A cysteine, flanked by a leucine and a valine, sits on one of the strands that form our site on an acyl-CoA thioester hydrolase from Pseudomonadota. Two loops complete the site, one carrying a pair of glycines and a lysine, the other a threonine, two arginines and a proline.

The target's sequence: MTDRPTREDYRWQLDIPTRWMDCDAYGHVNNAIYYAMMDQVVTVYILQAGVIAMGTSPSIGLCVSSACEFHRSIDFPQIVDARLRAGRVGGKSVRYEIGLFTPDEDAPAATGHFVHVYVDRQTRRPVELTAEQRAALSSIAIS

The starting minibinder, 67 residues long: MKFTKEQIERILELAKIIADNGGIAAQQEYREMLRIVEENGGDADEAVEILERVAENPDAIYEILNQ

This is the structural model for those sequences.
């Protein structure tokens, strides 16, 4: 018995249309694209919420861990309901947790996580999250 | 946090790489250290802290082993 999160266990959402070019001959989205979708929902959130800014923010997130569990296929032309939450928010690090859902099922097609360590853009040394970054992350935090 | 002898040796190797690079870790050092720390119940903040301390002073490993 696998105890998987539901949509309601997540705090933020992005619709990601599937693309035919990402599918095999049967219309199943290639497993590698699941990582791209997870990265997209994280990146869109952290840009929109101001955790980072393209080319200009003083710190950036360095991905130090990633994982994806593939539970079932995602099929063209489904629109993926990509769900995001922040698990642990540390002093210098964040665990982003993602669920990829399809319209026809409550159970996720995939679940995964990315862990970012925040580093100075120039020196690449780890830096503390700012109060503004922490506020943006707490909006999607599970505790 | 309890590390095996092999993990301690690897932590010291990672810290030396960082020290030899002016105290700057590449993504790969943090990724590997995080795997080690997670096997022992720790998180990414702890992985960062341990590497930075041991890279600055290898004897810090003994303080960490006593925690």
């Amino acid at each position: 018995m696998t105890d998987r999160p539901t949509r309601e266990d997540y705090r933020w959402q992005l619709d990601i249309p599937t693309r035919w070019m990402d599918c095999d001959a049967y219309g199943h989205v290639n497993n590698a694209i699941y990582y791209a979708m997870m990265d997209q929902v994280v990146t869109v959130y952290i840009l929109q919420a101001g955790v980072i800014a393209m080319g200009t923010s003083p710190s950036i997130g360095l991905c130090v861990s990633s994982a994806c569990e593939f539970h079932r296929s995602i099929d063209f032309p489904q629109i993926v309901d990509a769900r995001l939450r922040a698990g642990r928010v540390g002093g210098k690090s964040v665990r982003y947790e993602i669920g990829l859902f399809t319209p026809d099922e409550d159970a996720p097609a995939a679940t995964g996580h990315f862990v970012h360590v925040y580093v100075d853009r120039q020196t690449r040394r780890p830096v503390e999250l700012t109060a503004e970054q922490r506020a943006a992350l707490s909006s999607i935090a599970i505790s | 946090m309890k590390f095996t002898k092999e993990q301690i040796e690897r932590i010291l190797e990672l810290a030396k790489i960082i020290a030899d690079n002016g105290g700057i870790a590449a993504q790969q050092e943090y990724r590997e250290m995080l795997r080690i720390v997670e096997e022992n119940g720790g998180d990414a903040d702890e992985a960062v802290e341990i590497l930075e301390r041991v890279a600055e002073n290898p004897d810090a490993i003994y303080e960490i082993l006593n925690q």

All structures here are computed, and the effects on binding are estimates that no experiment has checked.

The target residues we discuss are numbered 62 or higher, the binder residues lower. At the start, binder helix 2 lays Q27, Y30, R31 and L34 against the target around L62, C63 and V64. Helix 3 sets D45 against G90 through S93, and V48 and E52 against P126. In the binder's loops, D43 pairs with R88, while the backbones of G22 and G23 hydrogen-bond to R125. Each design is made from, and compared with, the best so far, which we call the template.

## Positions 44 and 45

What would you predict for complex formation with A44R/D45E? It is predicted to be strongly disfavoured. In the template, A44 just brushes the target's S93, V115 and V117, while D45 hydrogen-bonds to S93 and the backbone of G91, K92 and S93. The new design finds no reliable placement. Arginine may crowd the strands, or glutamate may overshoot the loop; we cannot separate the two.

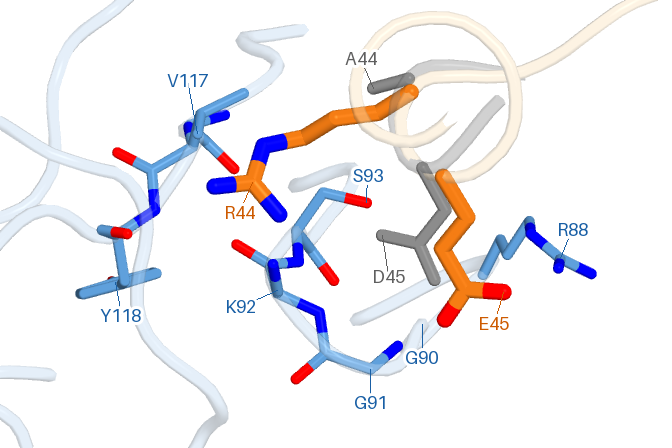
A44R/D45E laid onto the template's pose, with old side chains gray, new ones orange, and target residues, including R88, S93 and V117, blue. The close-ups each come from a single predicted structure, whose polar contacts are dashed; the description keeps to bonds found in a majority of the models.

## Positions 34 and 59

Does L34F/D59E do anything to binding at all? Yes, it strengthens predicted binding, and this design becomes the template. On helix 2, F34 keeps leucine's contacts with the target's V64 and V115 and adds S65. Position 59, on helix 4, has no lasting contact either way, so the likelier cause is a broad ring covering more of the strands.

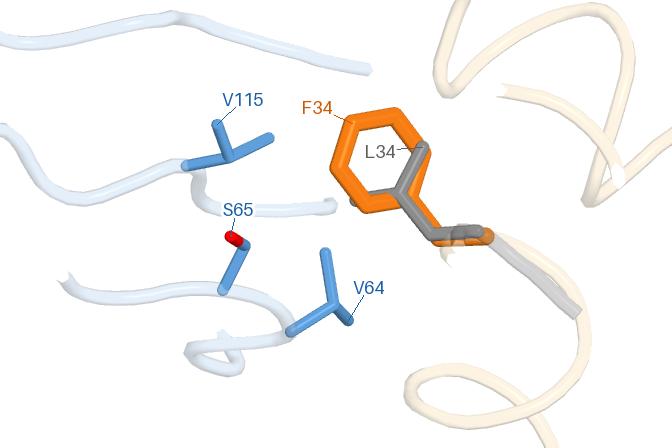
L34F beside the target's V64, S65 and V115.

## Positions 31 and 43

Does R31G/D43E damage binding? It doesn't; predicted binding holds about steady, and we keep the template. Glycine gives up most of R31's contact with the target's V64, while E43 preserves the salt bridge to R88. D45 loses its own bridge to R88, but the binder's G22 and A25 gain contacts along R124 to P126, which may compensate.

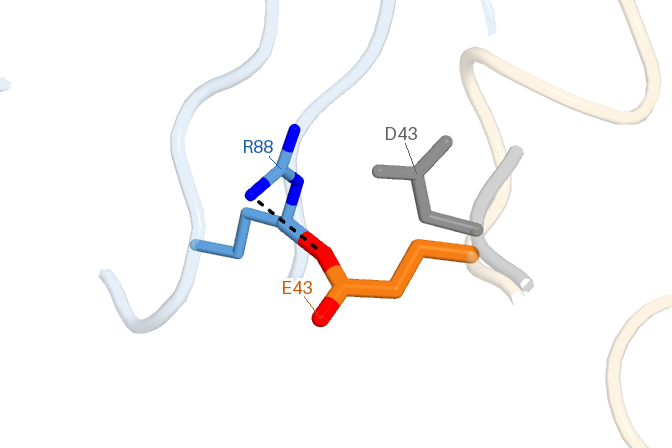
D43E beside the target's R88.

## Positions 13 and 30

True or false: with E13A/Y30F, the binder no longer binds as well as the template? True, it is predicted to bind less well. Position 13, on helix 1, stays out of the interface. Without its hydroxyl, the ring at 30 trades the target's P126 for V64, and E52 also leaves P126. Poorer coverage of that proline plausibly explains the decline.

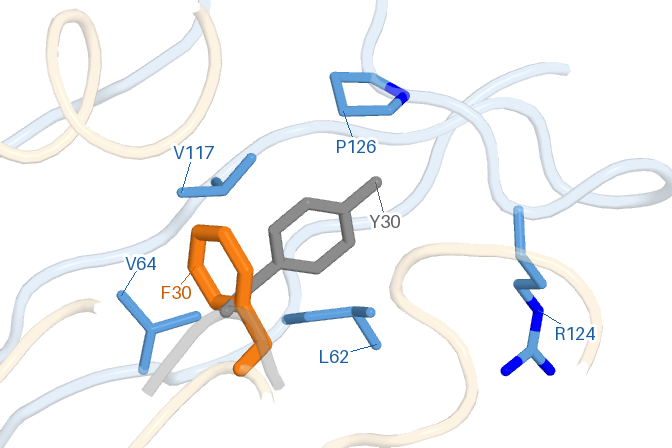
Y30F among the target's L62, V64, V117, R124 and P126.

## Positions 31 and 45

Is R31L/D45T a neutral change? No, it is predicted to be highly detrimental, and the model cannot place the binder with confidence. Threonine lacks the charge with which D45 pairs with the target's R88, and its branched shape may fit the glycine loop poorly. Since position 31 has just tolerated glycine, suspicion falls mainly on D45T.

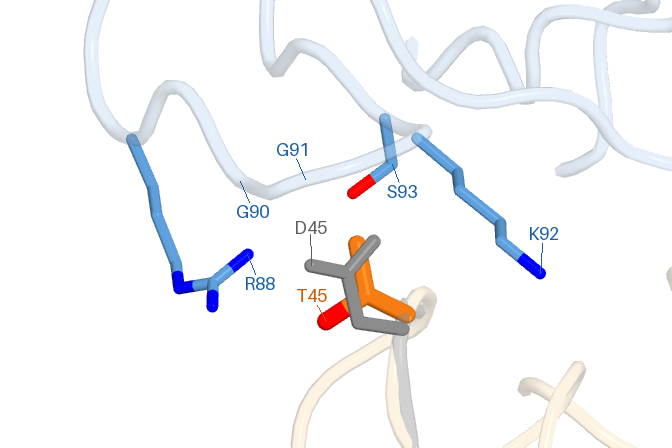
D45T laid onto the template's pose, near the target's R88 and G90 through S93.

## Positions 27 and 45

How should Q27L/D45M affect complex formation? The prediction disfavours it. Leucine cannot make Q27's hydrogen bond to the backbone of the target's C63. Methionine gives up D45's polar bonds and lies against R88, V89 and S93 through R95. The binder shifts, gaining some contacts while Y30, R31 and F34 each lose an old one. The new packing seems a poor exchange for those polar bonds.

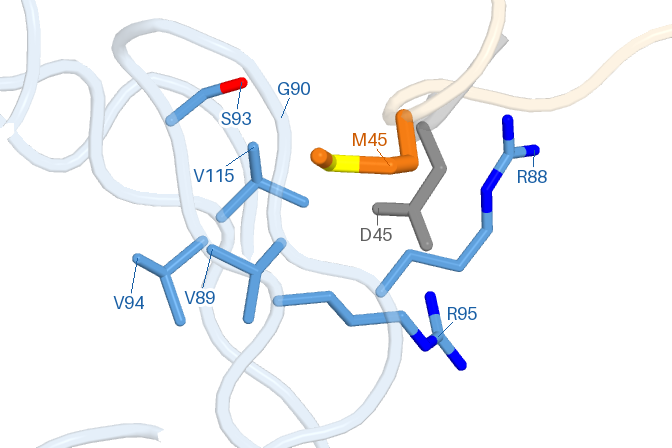
D45M near the target's R88, V89 and S93 through R95, with the old binder laid onto the new pose.

## Positions 24 and 25

Does I24K/A25D make any difference to binding? Yes, predicted binding strengthens, and both substitutions enter the template. In this binder loop, K24 only grazes the target's T123, as isoleucine does, and D25 comes just within reach of R124. Elsewhere, E52 gains a salt bridge to R125. An acid may suit this arginine-rich neighbourhood, but such faint contacts do not settle the cause.

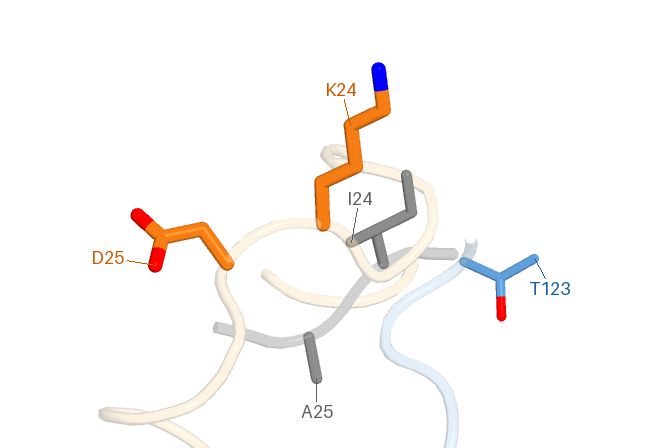
I24K/A25D near the target's T123.

## Positions 24 and 52

Would you expect K24N/E52F to damage binding? It does; predicted binding suffers badly. Position 24 remains at the fringe of the interface. On helix 3, F52 rests against the target's R125 and P126 but cannot keep glutamate's salt bridge to R125, and D45's bridge to R88 also disappears. Lost charge pairing is a reasonable explanation.

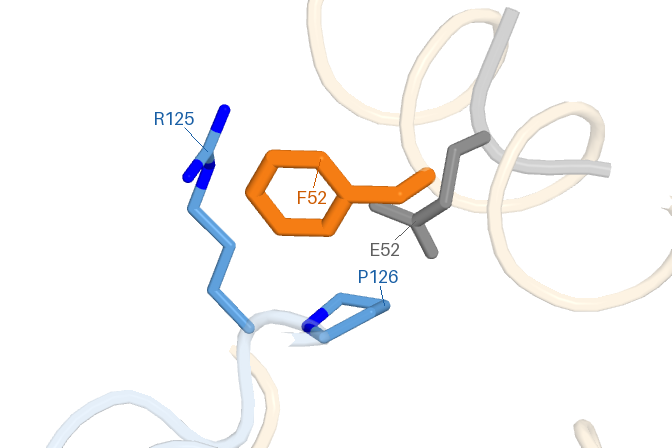
E52F beside the target's R125 and P126.

## Positions 18 and 45

Is it true that I18N/D45L binds less well than the template? Yes, far less well by prediction, with no dependable bound arrangement. Leucine's side chain can neither pair with the target's R88 nor accept hydrogen bonds from the glycine loop, as D45 does. I18 has no regular target contact, though a polar replacement could disturb helix 1.

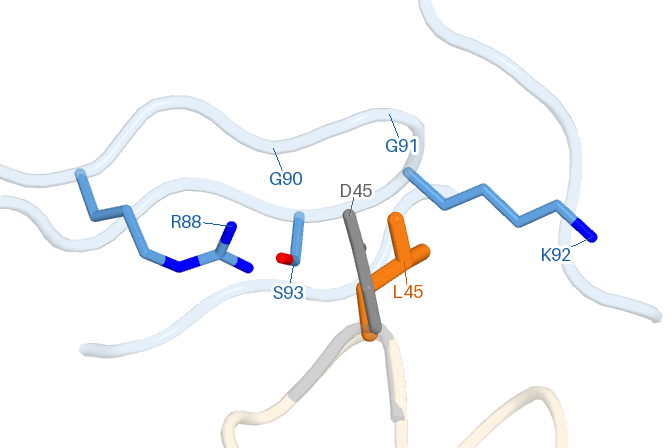
D45L laid onto the template's pose, near the target's R88 and G90 through S93.

## Positions 34 and 52

Is F34H/E52V neutral for binding? No, the computed effect is severely detrimental. Of phenylalanine's partners on the target, V64, S65 and V115, the smaller, more polar histidine keeps only V64. Valine at 52 still meets P126 but forfeits the salt bridge to R125. Either loss could matter, and a new hydrogen bond from Y30 to R124's backbone does not rescue the design.

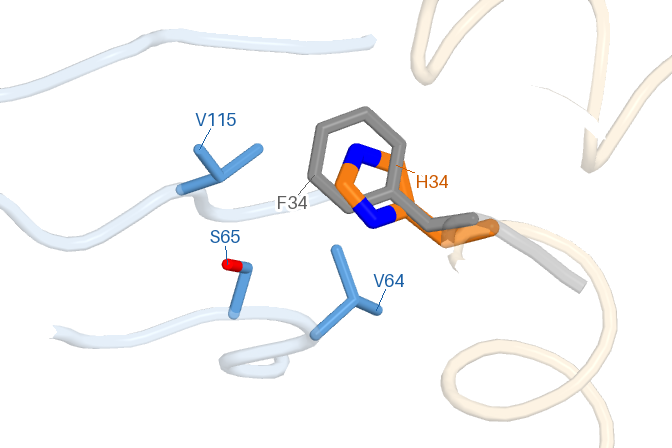
F34H beside the target's V64, S65 and V115.

## Positions 27 and 31

What happens to complex formation with Q27M/R31Q? It is predicted to be disfavoured. Q31 reproduces arginine's contacts with the target's V64 and the C63 backbone. M27 still lies against L62 but has no amide to hydrogen-bond to C63, which may be the cost. Other changes cloud that reading: F34 leaves V115, and E52 switches its salt bridge from R125 to K92.

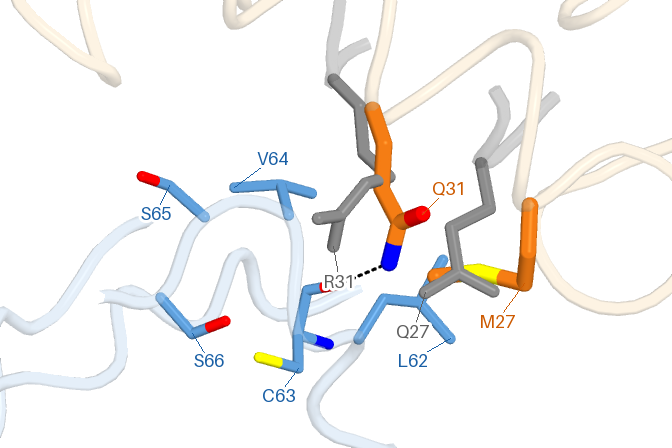
Q27M/R31Q along the target's L62 through S66.

## Positions 22 and 45

Does G22S/D45L change binding at all? Yes, predicted binding weakens greatly, and no convincing complex emerges. In the template, G22 only skims the target's T123 and R125, though serine might alter the shape of its loop. This is D45L again with a different companion and the same result, which points toward the loss of aspartate's polar bonds.

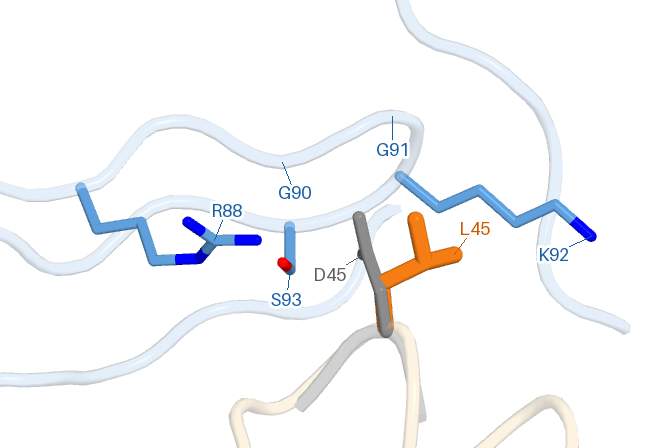
D45L with the target's R88 and G90 through S93.

## Positions 23 and 48

Does G23D/V48W harm binding? It does; modelled binding suffers heavily, and the binder's position becomes uncertain. V48, on helix 3, nestles against the target's V117 and P126, where tryptophan may be too large. G23 passes close to T123 through R125, and an added side chain could also strain that turn of the binder.

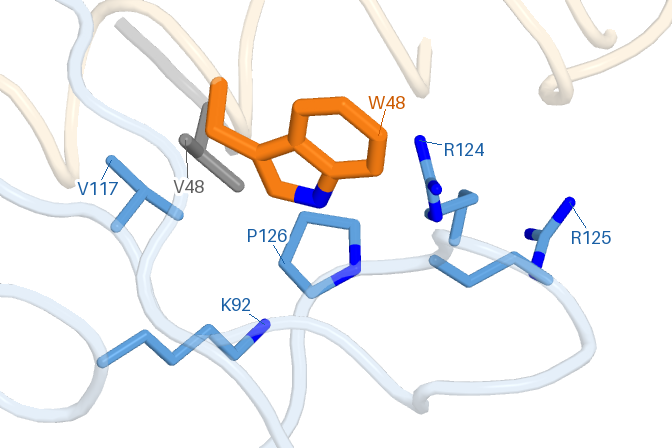
V48W laid onto the template's pose, near the target's K92, V117 and R124 through P126.

## Positions 26 and 55

True or false: A26I/A55I leaves the binder weaker than the template? False; it is predicted to bind better, and becomes the new template. Neither alanine has a lasting contact, whereas I26 in the loop leans on the target's R124, and I55 on helix 3 leans on R125. Arginine has a hydrocarbon stem beneath its charged tip, which probably suits isoleucine. Some packing elsewhere is lost, but N21 and Y30 gain hydrogen bonds to the backbones of T123 and R124, respectively. We cannot credit either substitution alone.

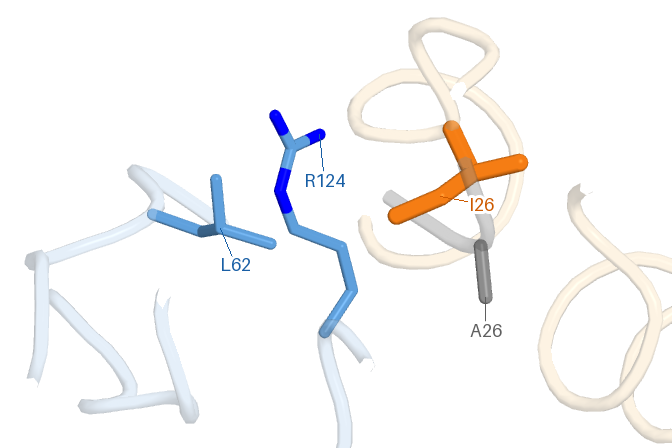
A26I beside the target's L62 and R124.

## Positions 25 and 26

Can we call D25A/I26L neutral? No, it is predicted to be detrimental. Leucine only brushes the target's L62 and R124, whereas isoleucine packs against R124, suggesting that branching matters here. A25 stays in light contact but removes a negative charge near that arginine. Packing also rearranges elsewhere, with F34 leaving V117 and L51 leaving P126.

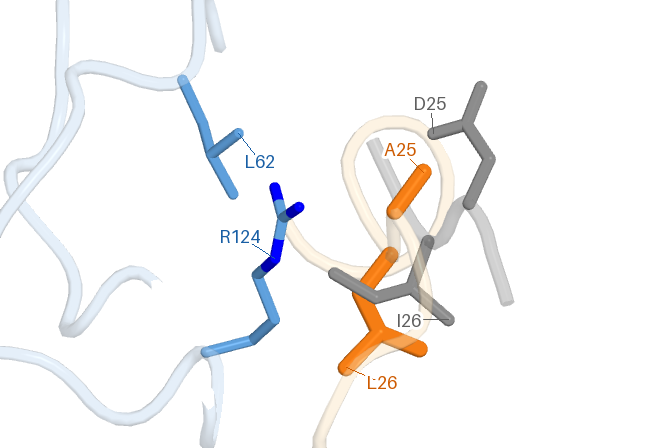
D25A/I26L near the target's L62 and R124.

## Positions 30 and 45

What is your forecast for complex formation with Y30F/D45V? It is computed to be strongly disfavoured, with no trustworthy placement of the binder. Phenylalanine lacks the hydroxyl that links Y30 to the backbone of the target's R124. Valine cannot replace D45's polar bonds to R88, G91 and S93. Both losses may contribute.

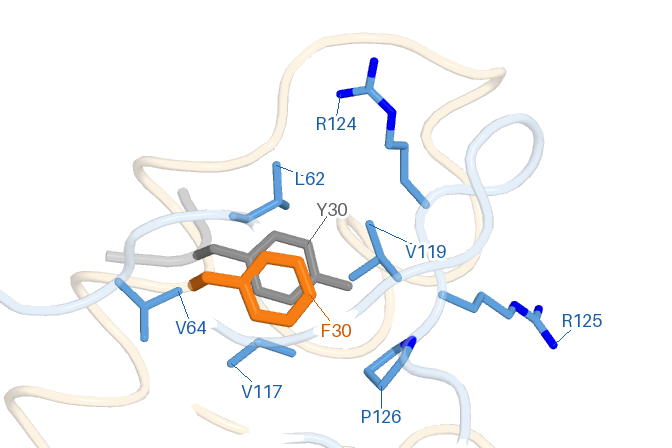
Y30F among the target's L62, V64, V117, V119 and R124 through P126.

## Positions 31 and 55

Does R31S/I55E have any effect on binding? Yes, it sharply weakens predicted binding. In this template, R31 packs against the target's V64 and S65 and hydrogen-bonds to S66 and the C63 backbone; serine hardly reaches the strand. That wider role could explain why shortening it seems costlier now than with R31G. E55 forms a salt bridge to R125, yet this may not replace isoleucine's packing.

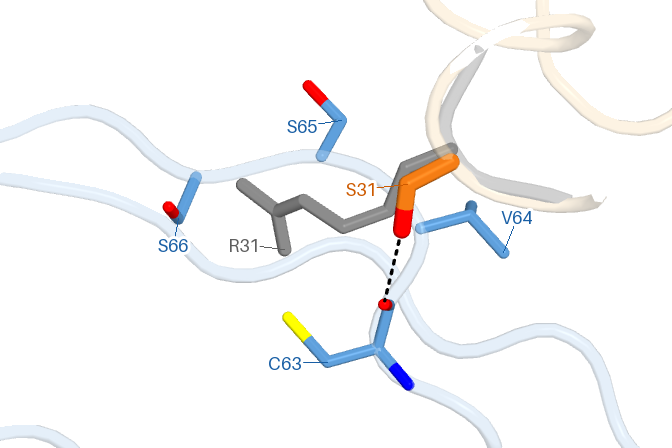
R31S along the target's C63 through S66.

## Positions 34 and 55

Is binding damaged by F34L/I55Q? It is, and the predicted loss is large. Leucine keeps the target's V64 but misses V117, while glutamine has no steady hold on R125. The binder's N21 and I26 also let go of T123 and R124. Both substitutions remove residues that arrive in improved designs, consistent with their packing being useful.

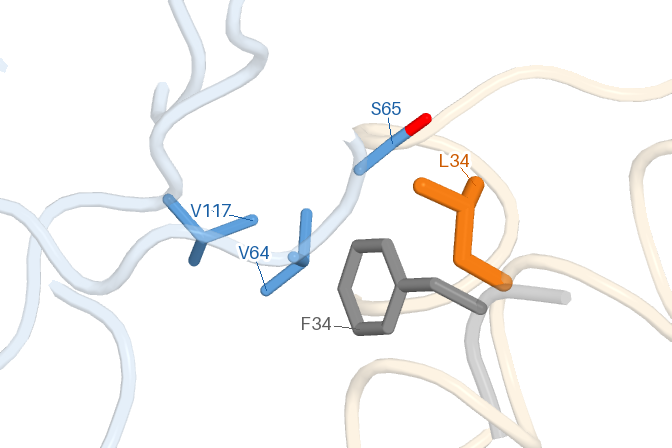
F34L beside the target's V64, S65 and V117.

## Positions 30 and 51

True or false: with Y30I/L51K, binding falls below the template's? True, and far below in the prediction. I30 scarcely meets the target's L62 and V64 and loses tyrosine's hydrogen bond to R124. On helix 3, K51 abandons leucine's contact with P126, and neighbouring E52 loses its salt bridge to K92. A lysine is plausibly unwelcome beside this already positive surface, though its share of the damage is unknown.

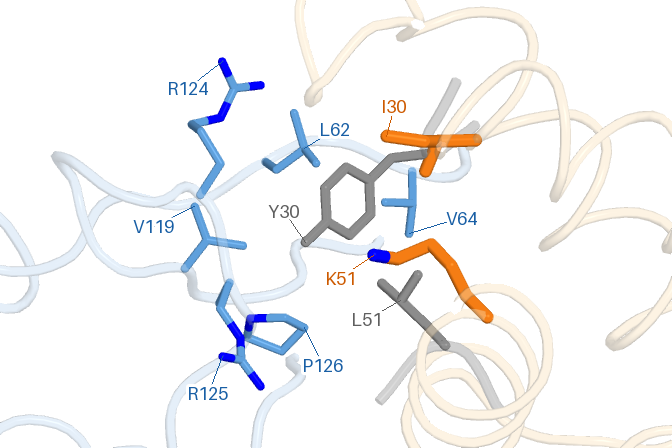
Y30I/L51K among the target's L62, V64, V119 and R124 through P126.

## What does this target want from a binder?

The best design overall carries I24K/A25D/A26I/L34F/A55I/D59E and is predicted to bind far better than the start, in a confidently modelled complex.

Its sequence: MKFTKEQIERILELAKIIADNGGKDIQQEYREMFRIVEENGGDADEAVEILERVIENPEAIYEILNQ

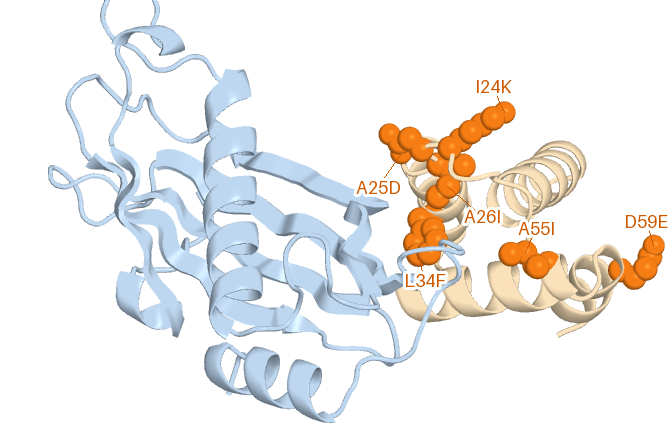
The whole final complex, with the target pale blue, the binder pale orange, and side chains that differ from the start as orange spheres.

The predictions most consistently favour aspartate at binder position 45, where a short acid pairs with the target's R88 and hydrogen-bonds to S93 and the glycine loop. Every design replacing it fares worse, even the one with glutamate. Acids at 43 and 52 supply further salt bridges, and 43 appears to accept either length.

Along the target's strands, the models favour phenylalanine at 34 and tyrosine at 30, whose ring covers L62 and V64 while its hydroxyl reaches R124's backbone. They also support glutamine at 27 and arginine at 31, both able to hydrogen-bond to the C63 backbone, although arginine's value seems to depend on the template.

Around the target's arginine and proline loop, they favour aliphatic side chains: I26 against R124, I55 against R125, and V48 and L51 against P126, with N21 adding a hydrogen bond to T123's backbone.

They argue against great bulk at 48, uncharged replacements at 52, and polar side chains at 34, 51 or 55, even one that gains a salt bridge. Because every design changes two residues together, each of these preferences remains an inference.